A glutamate on a helix of the ribosomal processing cysteine protease Prp, from Eubacteriales, marked the site addressed by a 114-residue nanobody. All structures and binding effects described here were computed, and none was measured.

Target sequence: MIRVKVYKSNEGKIQGFKCFGHAGYAYAGEDIVCAAVSMLVINTINSIEKFLPEEHFTVKTDEESGLIDFKFSNDPSEKAELLLNSMVLGLQTVEKNYESKYVKLEF

Starting nanobody: QVQLVESGGGLVQAEGSLRLSCLVSGDILNYLGMGWYRQAPGKQREFVARISFFGRTEYADSVRGRFTISKDNSKKTLYLQMGSLQPEDTAVYYCRLEAYRDYWGQGTQVTVSS

Backbone model:
Amino acid sequence: MIRVKVYKSNEGKIQGFKCFGHAGYAYAGEDIVCAAVSMLVINTINSIEKFLPEEHFTVKTDEESGLIDFKFSNDPSEKAELLLNSMVLGLQTVEKNYESKYVKLEF
Amino acid sequence: QVQLVESGGGLVQAEGSLRLSCLVSGDILNYLGMGWYRQAPGKQREFVARISFFGRTEYADSVRGRFTISKDNSKKTLYLQMGSLQPEDTAVYYCRLEAYRDYWGQGTQVTVSS
Repeated sequence: MIRVKVYKSNEGKIQGFKCFGHAGYAYAGEDIVCAAVSMLVINTINSIEKFLPEEHFTVKTDEESGLIDFKFSNDPSEKAELLLNSMVLGLQTVEKNYESKYVKLEF
Repeated sequence: QVQLVESGGGLVQAEGSLRLSCLVSGDILNYLGMGWYRQAPGKQREFVARISFFGRTEYADSVRGRFTISKDNSKKTLYLQMGSLQPEDTAVYYCRLEAYRDYWGQGTQVTVSS
């Protein structure tokens, strides 16, 4: 199972996320889910780098845990928040379509 | 299944040049970046150079100005052009792909003689 923890400020603004879990498994459903999650997460991080070069953030990865940990260094702009909320919407669609069997979002 | 295969290592004289290649096989829809790391005997693996998905480059201070990282998306290949090589550059060089998980190659030996 892939778990996605969404970081929020006290005001409820998205500040980052942690994607966690070894999705390295052979079931056909998991392969499709891994591809969808990978595309959503990686495209969002790459879009922030490409389109919002003034945004400062950290990304930590760990092969052993399957971890991607993304955090803004400062309060994100409205455009950066929009990109993260768009990612969350896509991940929630994957979670719902597979009845939370393979992906679970936590707020 | 994703695999990374390095090539281009070997023995070279000090002040010489080498070009390393890393061929990515398998299906990769997206990635954060690719890079080169190196490990000398008895030392920890250290960062050398990185190129992001959209082409932004980063270098360790010890190689800045001497090494150039590049990629060819159509050939699925990452390169490291190494110039002004010194004995201290002797190491096994590893290719890394930063995707939803990290992928690592098996490494290629670079030996710089004085």

Numbering runs sequentially along each chain, without an antibody scheme. The glutamate, target E49, initially met S52 and R56 of the binder's CDR2, while binder F53 and F54 rested against target N46. In CDR1, N30 and L32 covered a hydrophobic stretch formed by target M39, I42 and I45. In CDR3, R96 hydrogen-bonded to target T61, Y100 lay against target S38, and R101 and D102 met target E63.

The first mutant combined L32->T and D102->Y, and predicted binding moved sharply downward from the start. Binder L32 had rested on target I42 and I45, and binder D102 on target E63. The mutant could not be placed reliably, so its contacts were unknown. A shorter, more polar threonine may have suited the isoleucines poorly.

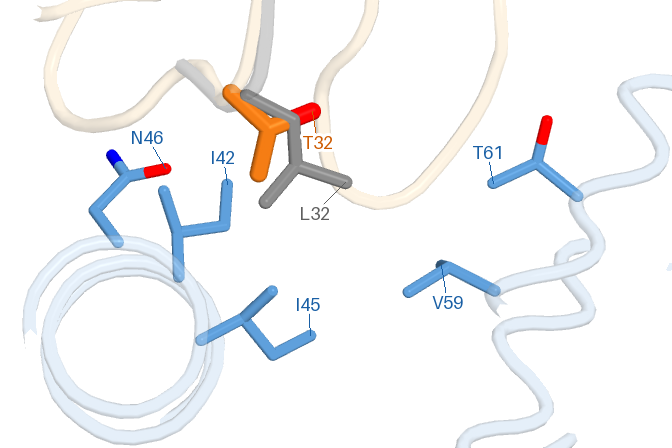
L32->T near target I42 and I45, with the old side chain in gray, the new one in orange and target residues in blue. Dashes in these pictures mark polar contacts in a single prediction; the text counts only contacts that most of the models share.

Together, L32->D, F53->Y and R101->M made modelled binding much weaker than in the starting design. No trustworthy complex emerged. The mutations put a charge where leucine had met the target's isoleucines, added a hydroxyl to the ring beside target N46, and removed the arginine paired with target E63. Any of these could have contributed.

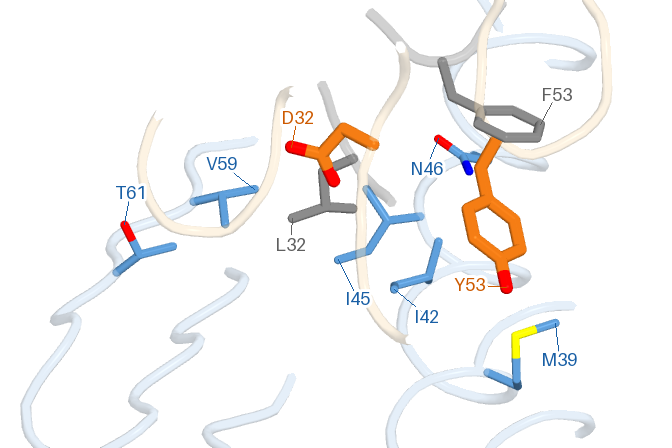
L32->D and F53->Y with target I42, I45 and N46.

The mutant carrying N30->L, F54->N and D102->T came back with predicted affinity far below the start. The original side chains had touched target M39 and I42, N46 and K50, and E63, respectively. With changes in every CDR and no dependable binding orientation, the cause stayed unclear.

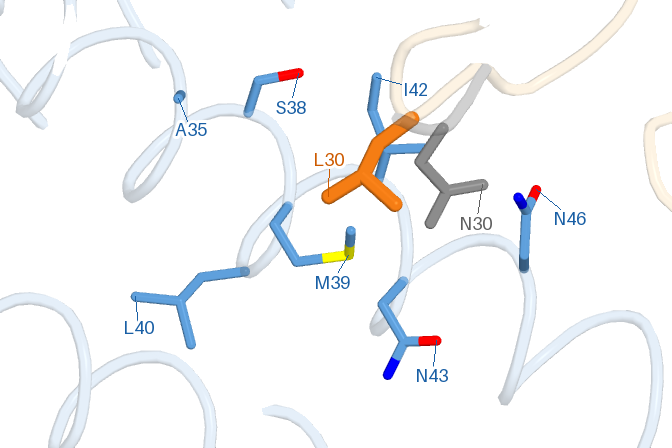
N30->L beside target M39, I42 and N43.

Under Y100->L and D102->S, computed binding was improved over the start. Binder L100 kept the contact with target S38 and added V37, a plausible partner for an aliphatic side chain. Binder S102 let go of target E63, which instead engaged framework R45 and W104. Binder L32 also reached target I68, while binder N30 left target M39. Removing an acid beside a glutamate may have helped, but neither mutation was tested alone. Both were carried forward in the best design so far.

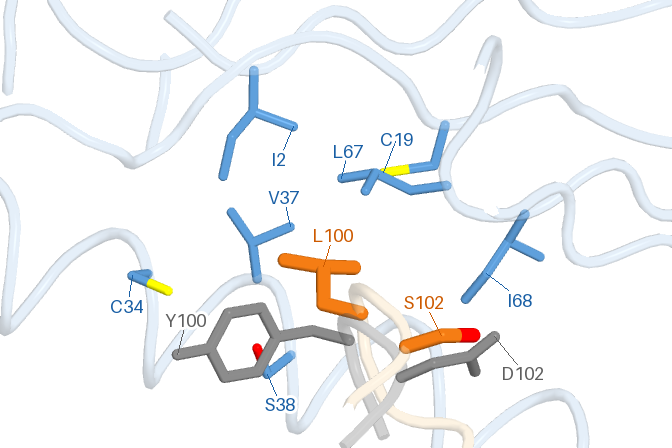
Y100->L and D102->S with target V37, S38 and I68.

Relative to that design, L32->I, S52->T and R96->S made the nanobody a much poorer predicted binder. Binder T52 still hydrogen-bonded to target E49, but I32 no longer reached target I68, and S96 lost the arginine's hydrogen bonds to target T61, probably for lack of length. Binder L100 also came away from target V37 and S38, suggesting a disturbance beyond the mutated sites.

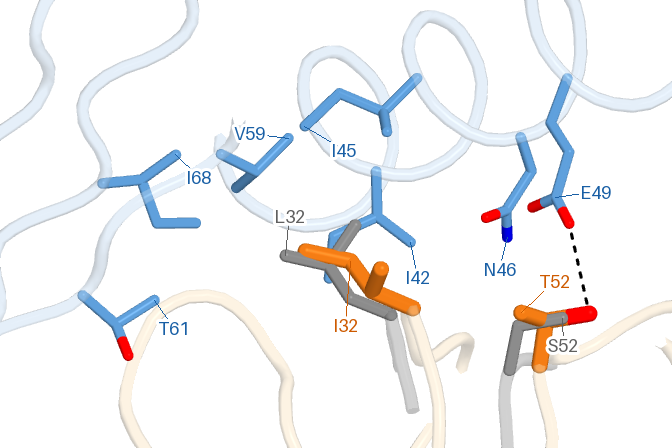
L32->I and S52->T with target I42, I45, E49 and I68.

After F54->S and L100->W, modelled binding moved downward from the best design so far. Binder S54 traded the phenyl ring's packing against target N46 and K50 for a hydrogen bond to E49. Binder W100 settled into a largely hydrophobic pocket of target I2, C19, C34, V37, S38, V41 and I68. Meanwhile, binder L32 lost target I68 and binder R96 lost a hydrogen bond to target T61. Those losses may have outweighed the new packing, though the contacts left this uncertain.

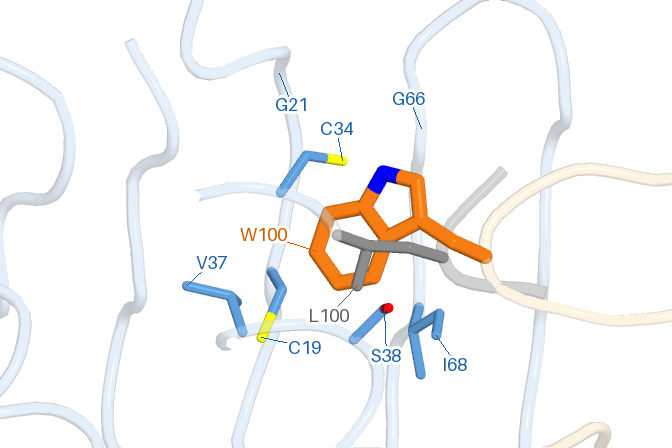
L100->W among target C19, C34, V37, S38 and I68.

Combining F54->S, L100->W and R101->E made predicted binding stronger than in the best design so far. Binder R101 had by then lacked a stable partner, whereas E101 lay against target H22 and hydrogen-bonded to it. Binder S54 again bonded to target E49, W100 occupied the pocket with an added hydrogen bond to the backbone of target G21, and binder R96 kept its bond to target T61.

Only R101->E separated this mutant from the previous one, so it accounted for the difference between them. A carboxylate can accept a hydrogen bond from histidine, and this pairing may have helped seat the neighbouring tryptophan. All three mutations were carried forward.

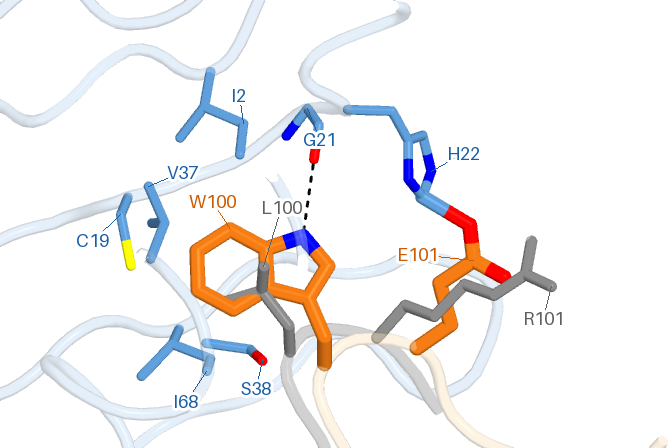
L100->W and R101->E with target C19, G21, H22 and V37.

With L29->I, R96->H and E101->T, expected affinity fell far below that of the new best design so far. Binder L29 had only grazed target A35 and M39, but R96 had held target T61 and E63, and E101 had held target H22. None of the replacements made a lasting contact. The lost polar interactions seemed the likelier cause.

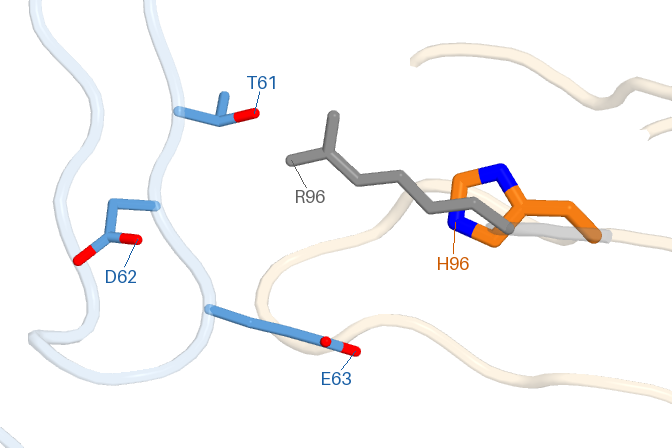
R96->H near target T61, D62 and E63.

Computed binding was impaired under L29->F, N30->F and W100->F. Binder F29 found no stable partner, and F30 touched target M39 and I42 just as asparagine had. Binder F100 stayed in the pocket but lost target V41 and the bond to the G21 backbone. Phenylalanine is smaller than tryptophan and lacks its ring NH, which could explain the decline.

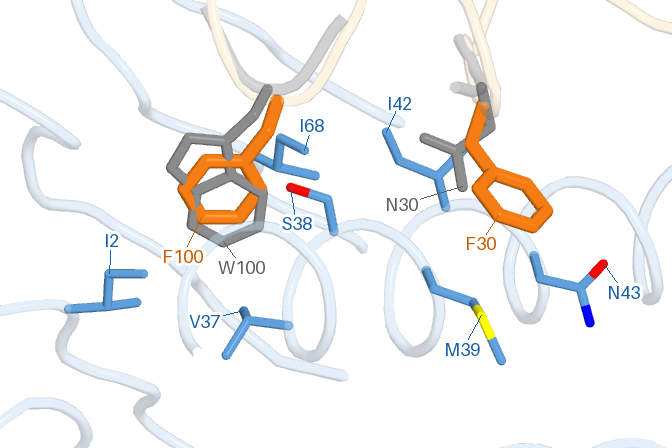
W100->F and N30->F with target V37, S38, M39 and I42.

Compared with the best design so far, S52->K and F53->S gave a far poorer binder in the prediction. Its position on the target was unresolved. Binder S52 had hydrogen-bonded to target E49, and F53 had leaned on target N46. Although lysine complements glutamate in charge, it may have been too long here, or the missing aromatic ring may have mattered more.

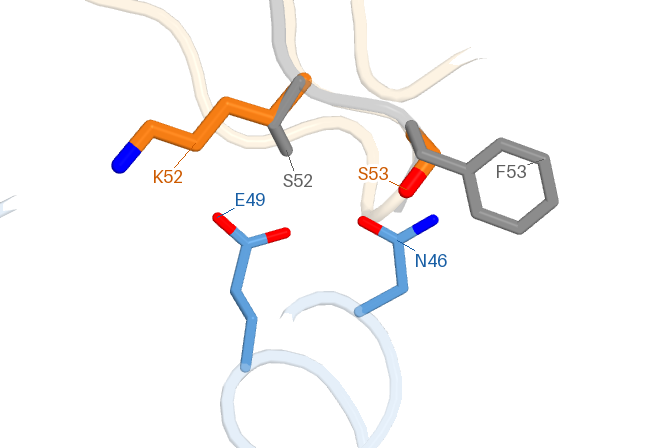
S52->K and F53->S beside target N46 and E49.

Following N30->L and R56->K, binding moved downward in the model. Binder L30 retained target M39 and I42 and added N43. Binder K56 still touched target E49 but lost the hydrogen bond to its backbone. Lysine preserves arginine's charge without its broad array of hydrogen-bond donors, which perhaps cost more than any extra packing returned.

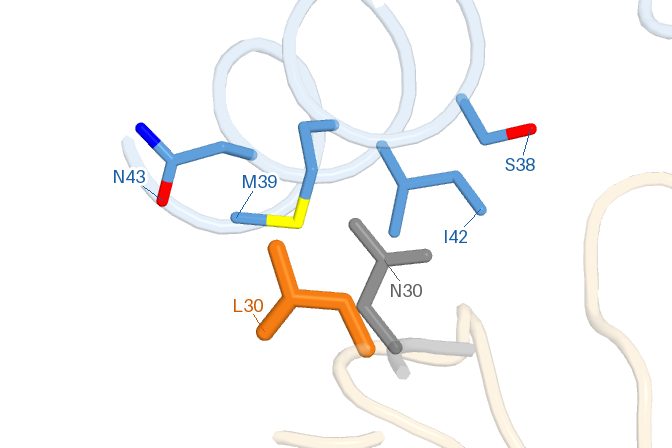
N30->L against target M39, I42 and N43.

The pair S54->K and R96->Y made predicted binding much weaker. Binder K54 lay along target E49 and K50 without serine's hydrogen bond, and Y96 held neither target T61 nor E63. Binder R56 switched from the backbone of target E49 to a salt bridge with its side chain, and binder E98 picked up target T61. These substitute interactions apparently did not compensate.

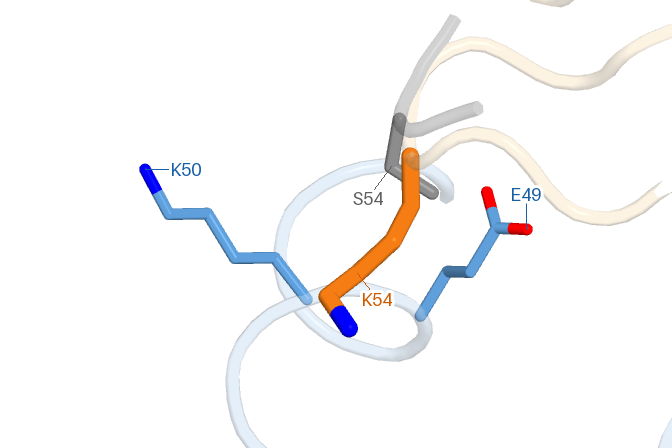
S54->K next to target E49 and K50.

For N30->L, L32->Y and S54->T, computed affinity was sharply down. No reliable arrangement of the complex was found. Binder L32 had fitted against target I42 and I45, where tyrosine may have been too bulky, but its effect could not be separated from the changes facing target M39 and E49.

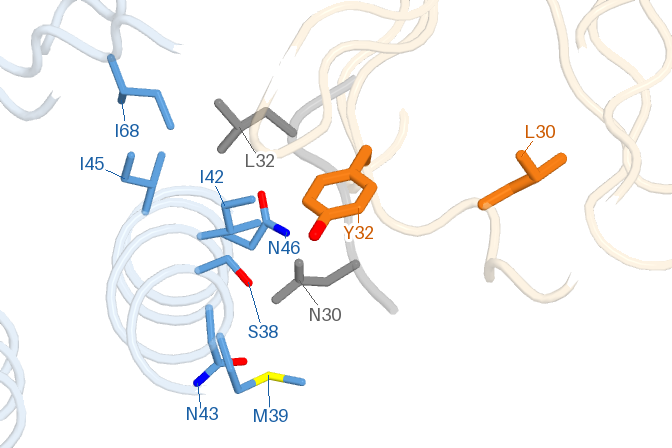
L32->Y and N30->L with target M39, I42 and I45.

Under N30->R, S54->K and R56->I, modelled binding was severely impaired. The new contacts could not be established. Chemically, the mutant brought a charge to the hydrophobic target M39 and I42 and replaced the serine and arginine that had bonded to target E49 from positions 54 and 56, all plausible liabilities.

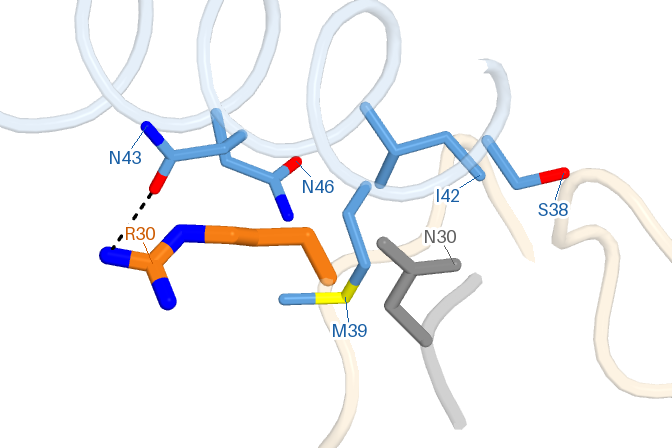
N30->R near target M39, I42 and N43.

Against the best design so far, Y31->R, S52->K and S54->V made the nanobody a much poorer predicted binder. It had no well-defined placement. Binder Y31 had bonded to target N46 through its backbone, which arginine could in principle also do. Losing the small hydroxyl side chains directed at target E49 therefore seemed a likelier explanation.

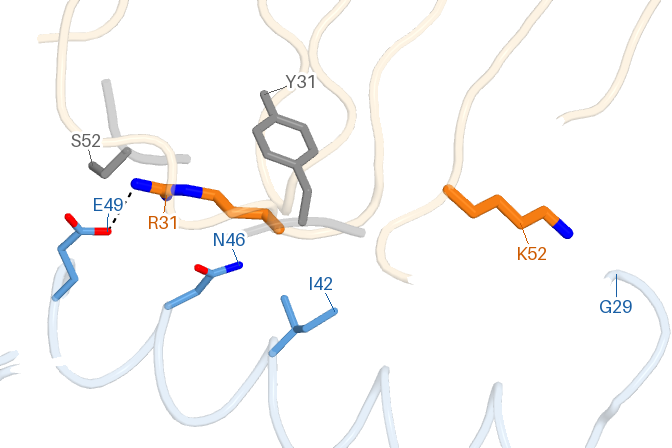
Y31->R and S52->K with target I42, N46 and E49.

With L32->P and R96->Y, computed binding moved steeply downward. The complex was too uncertain to interpret. Proline may have distorted CDR1 where leucine had covered target I42 and I45, while tyrosine displaced the arginine that had engaged target T61 and E63.

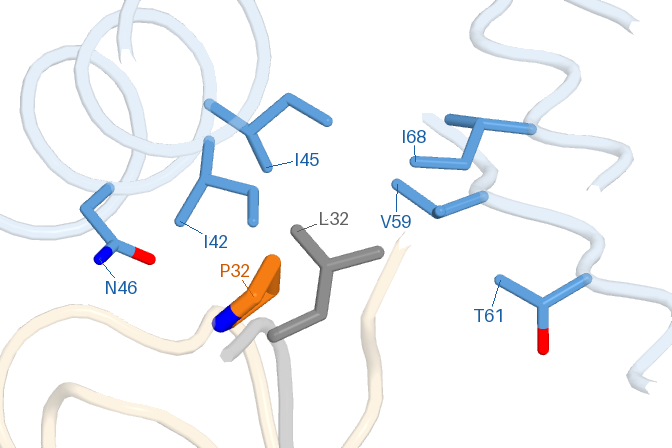
L32->P near target I42, I45 and I68.

The best design overall came from the seventh mutant and differed from the start by F54->S, Y100->W, R101->E and D102->S. It was predicted to bind far better than the starting nanobody, with moderate confidence in its modelled interface.

Final sequence: QVQLVESGGGLVQAEGSLRLSCLVSGDILNYLGMGWYRQAPGKQREFVARISFSGRTEYADSVRGRFTISKDNSKKTLYLQMGSLQPEDTAVYYCRLEAWESYWGQGTQVTVSS

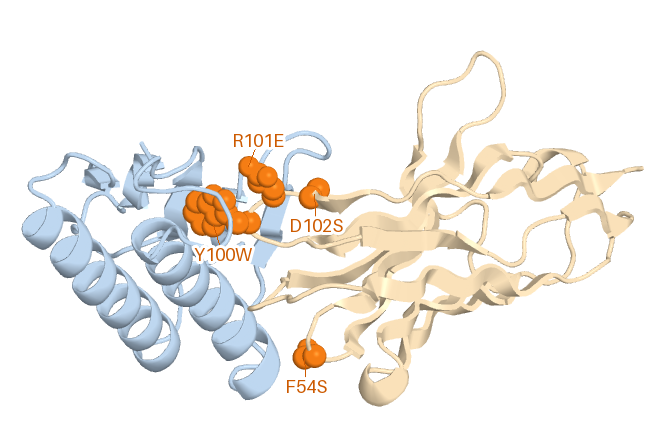
The whole final complex, with the target in pale blue, the binder in pale orange and side chains that differ from the start as orange spheres.

Against this target, the predictions favored tryptophan at binder position 100, filling the pocket of target I2, C19, V37, S38, V41 and I68 and bonding to the G21 backbone. That preference came with glutamate at binder 101 facing target H22, since the same design with arginine there fared worse. They also favored leucine at binder 32 against target I42 and I45, and arginine at binder 96 reaching target T61 and E63. Target E49 was best served by hydrogen-bond donors, namely serines at binder 52 and 54 and arginine at 56. Binder N30, Y31 and F53 completed the contact along the helix, and the favored design had a small neutral residue at 102, with framework W104 engaging target E63.

The predictions argued against replacing binder L32, S52 or R96, as every mutant that did so fared far worse, although each carried other mutations too. They likewise gave no support to placing lysines around target E49 for charge alone, or to enlarging binder N30 for extra packing.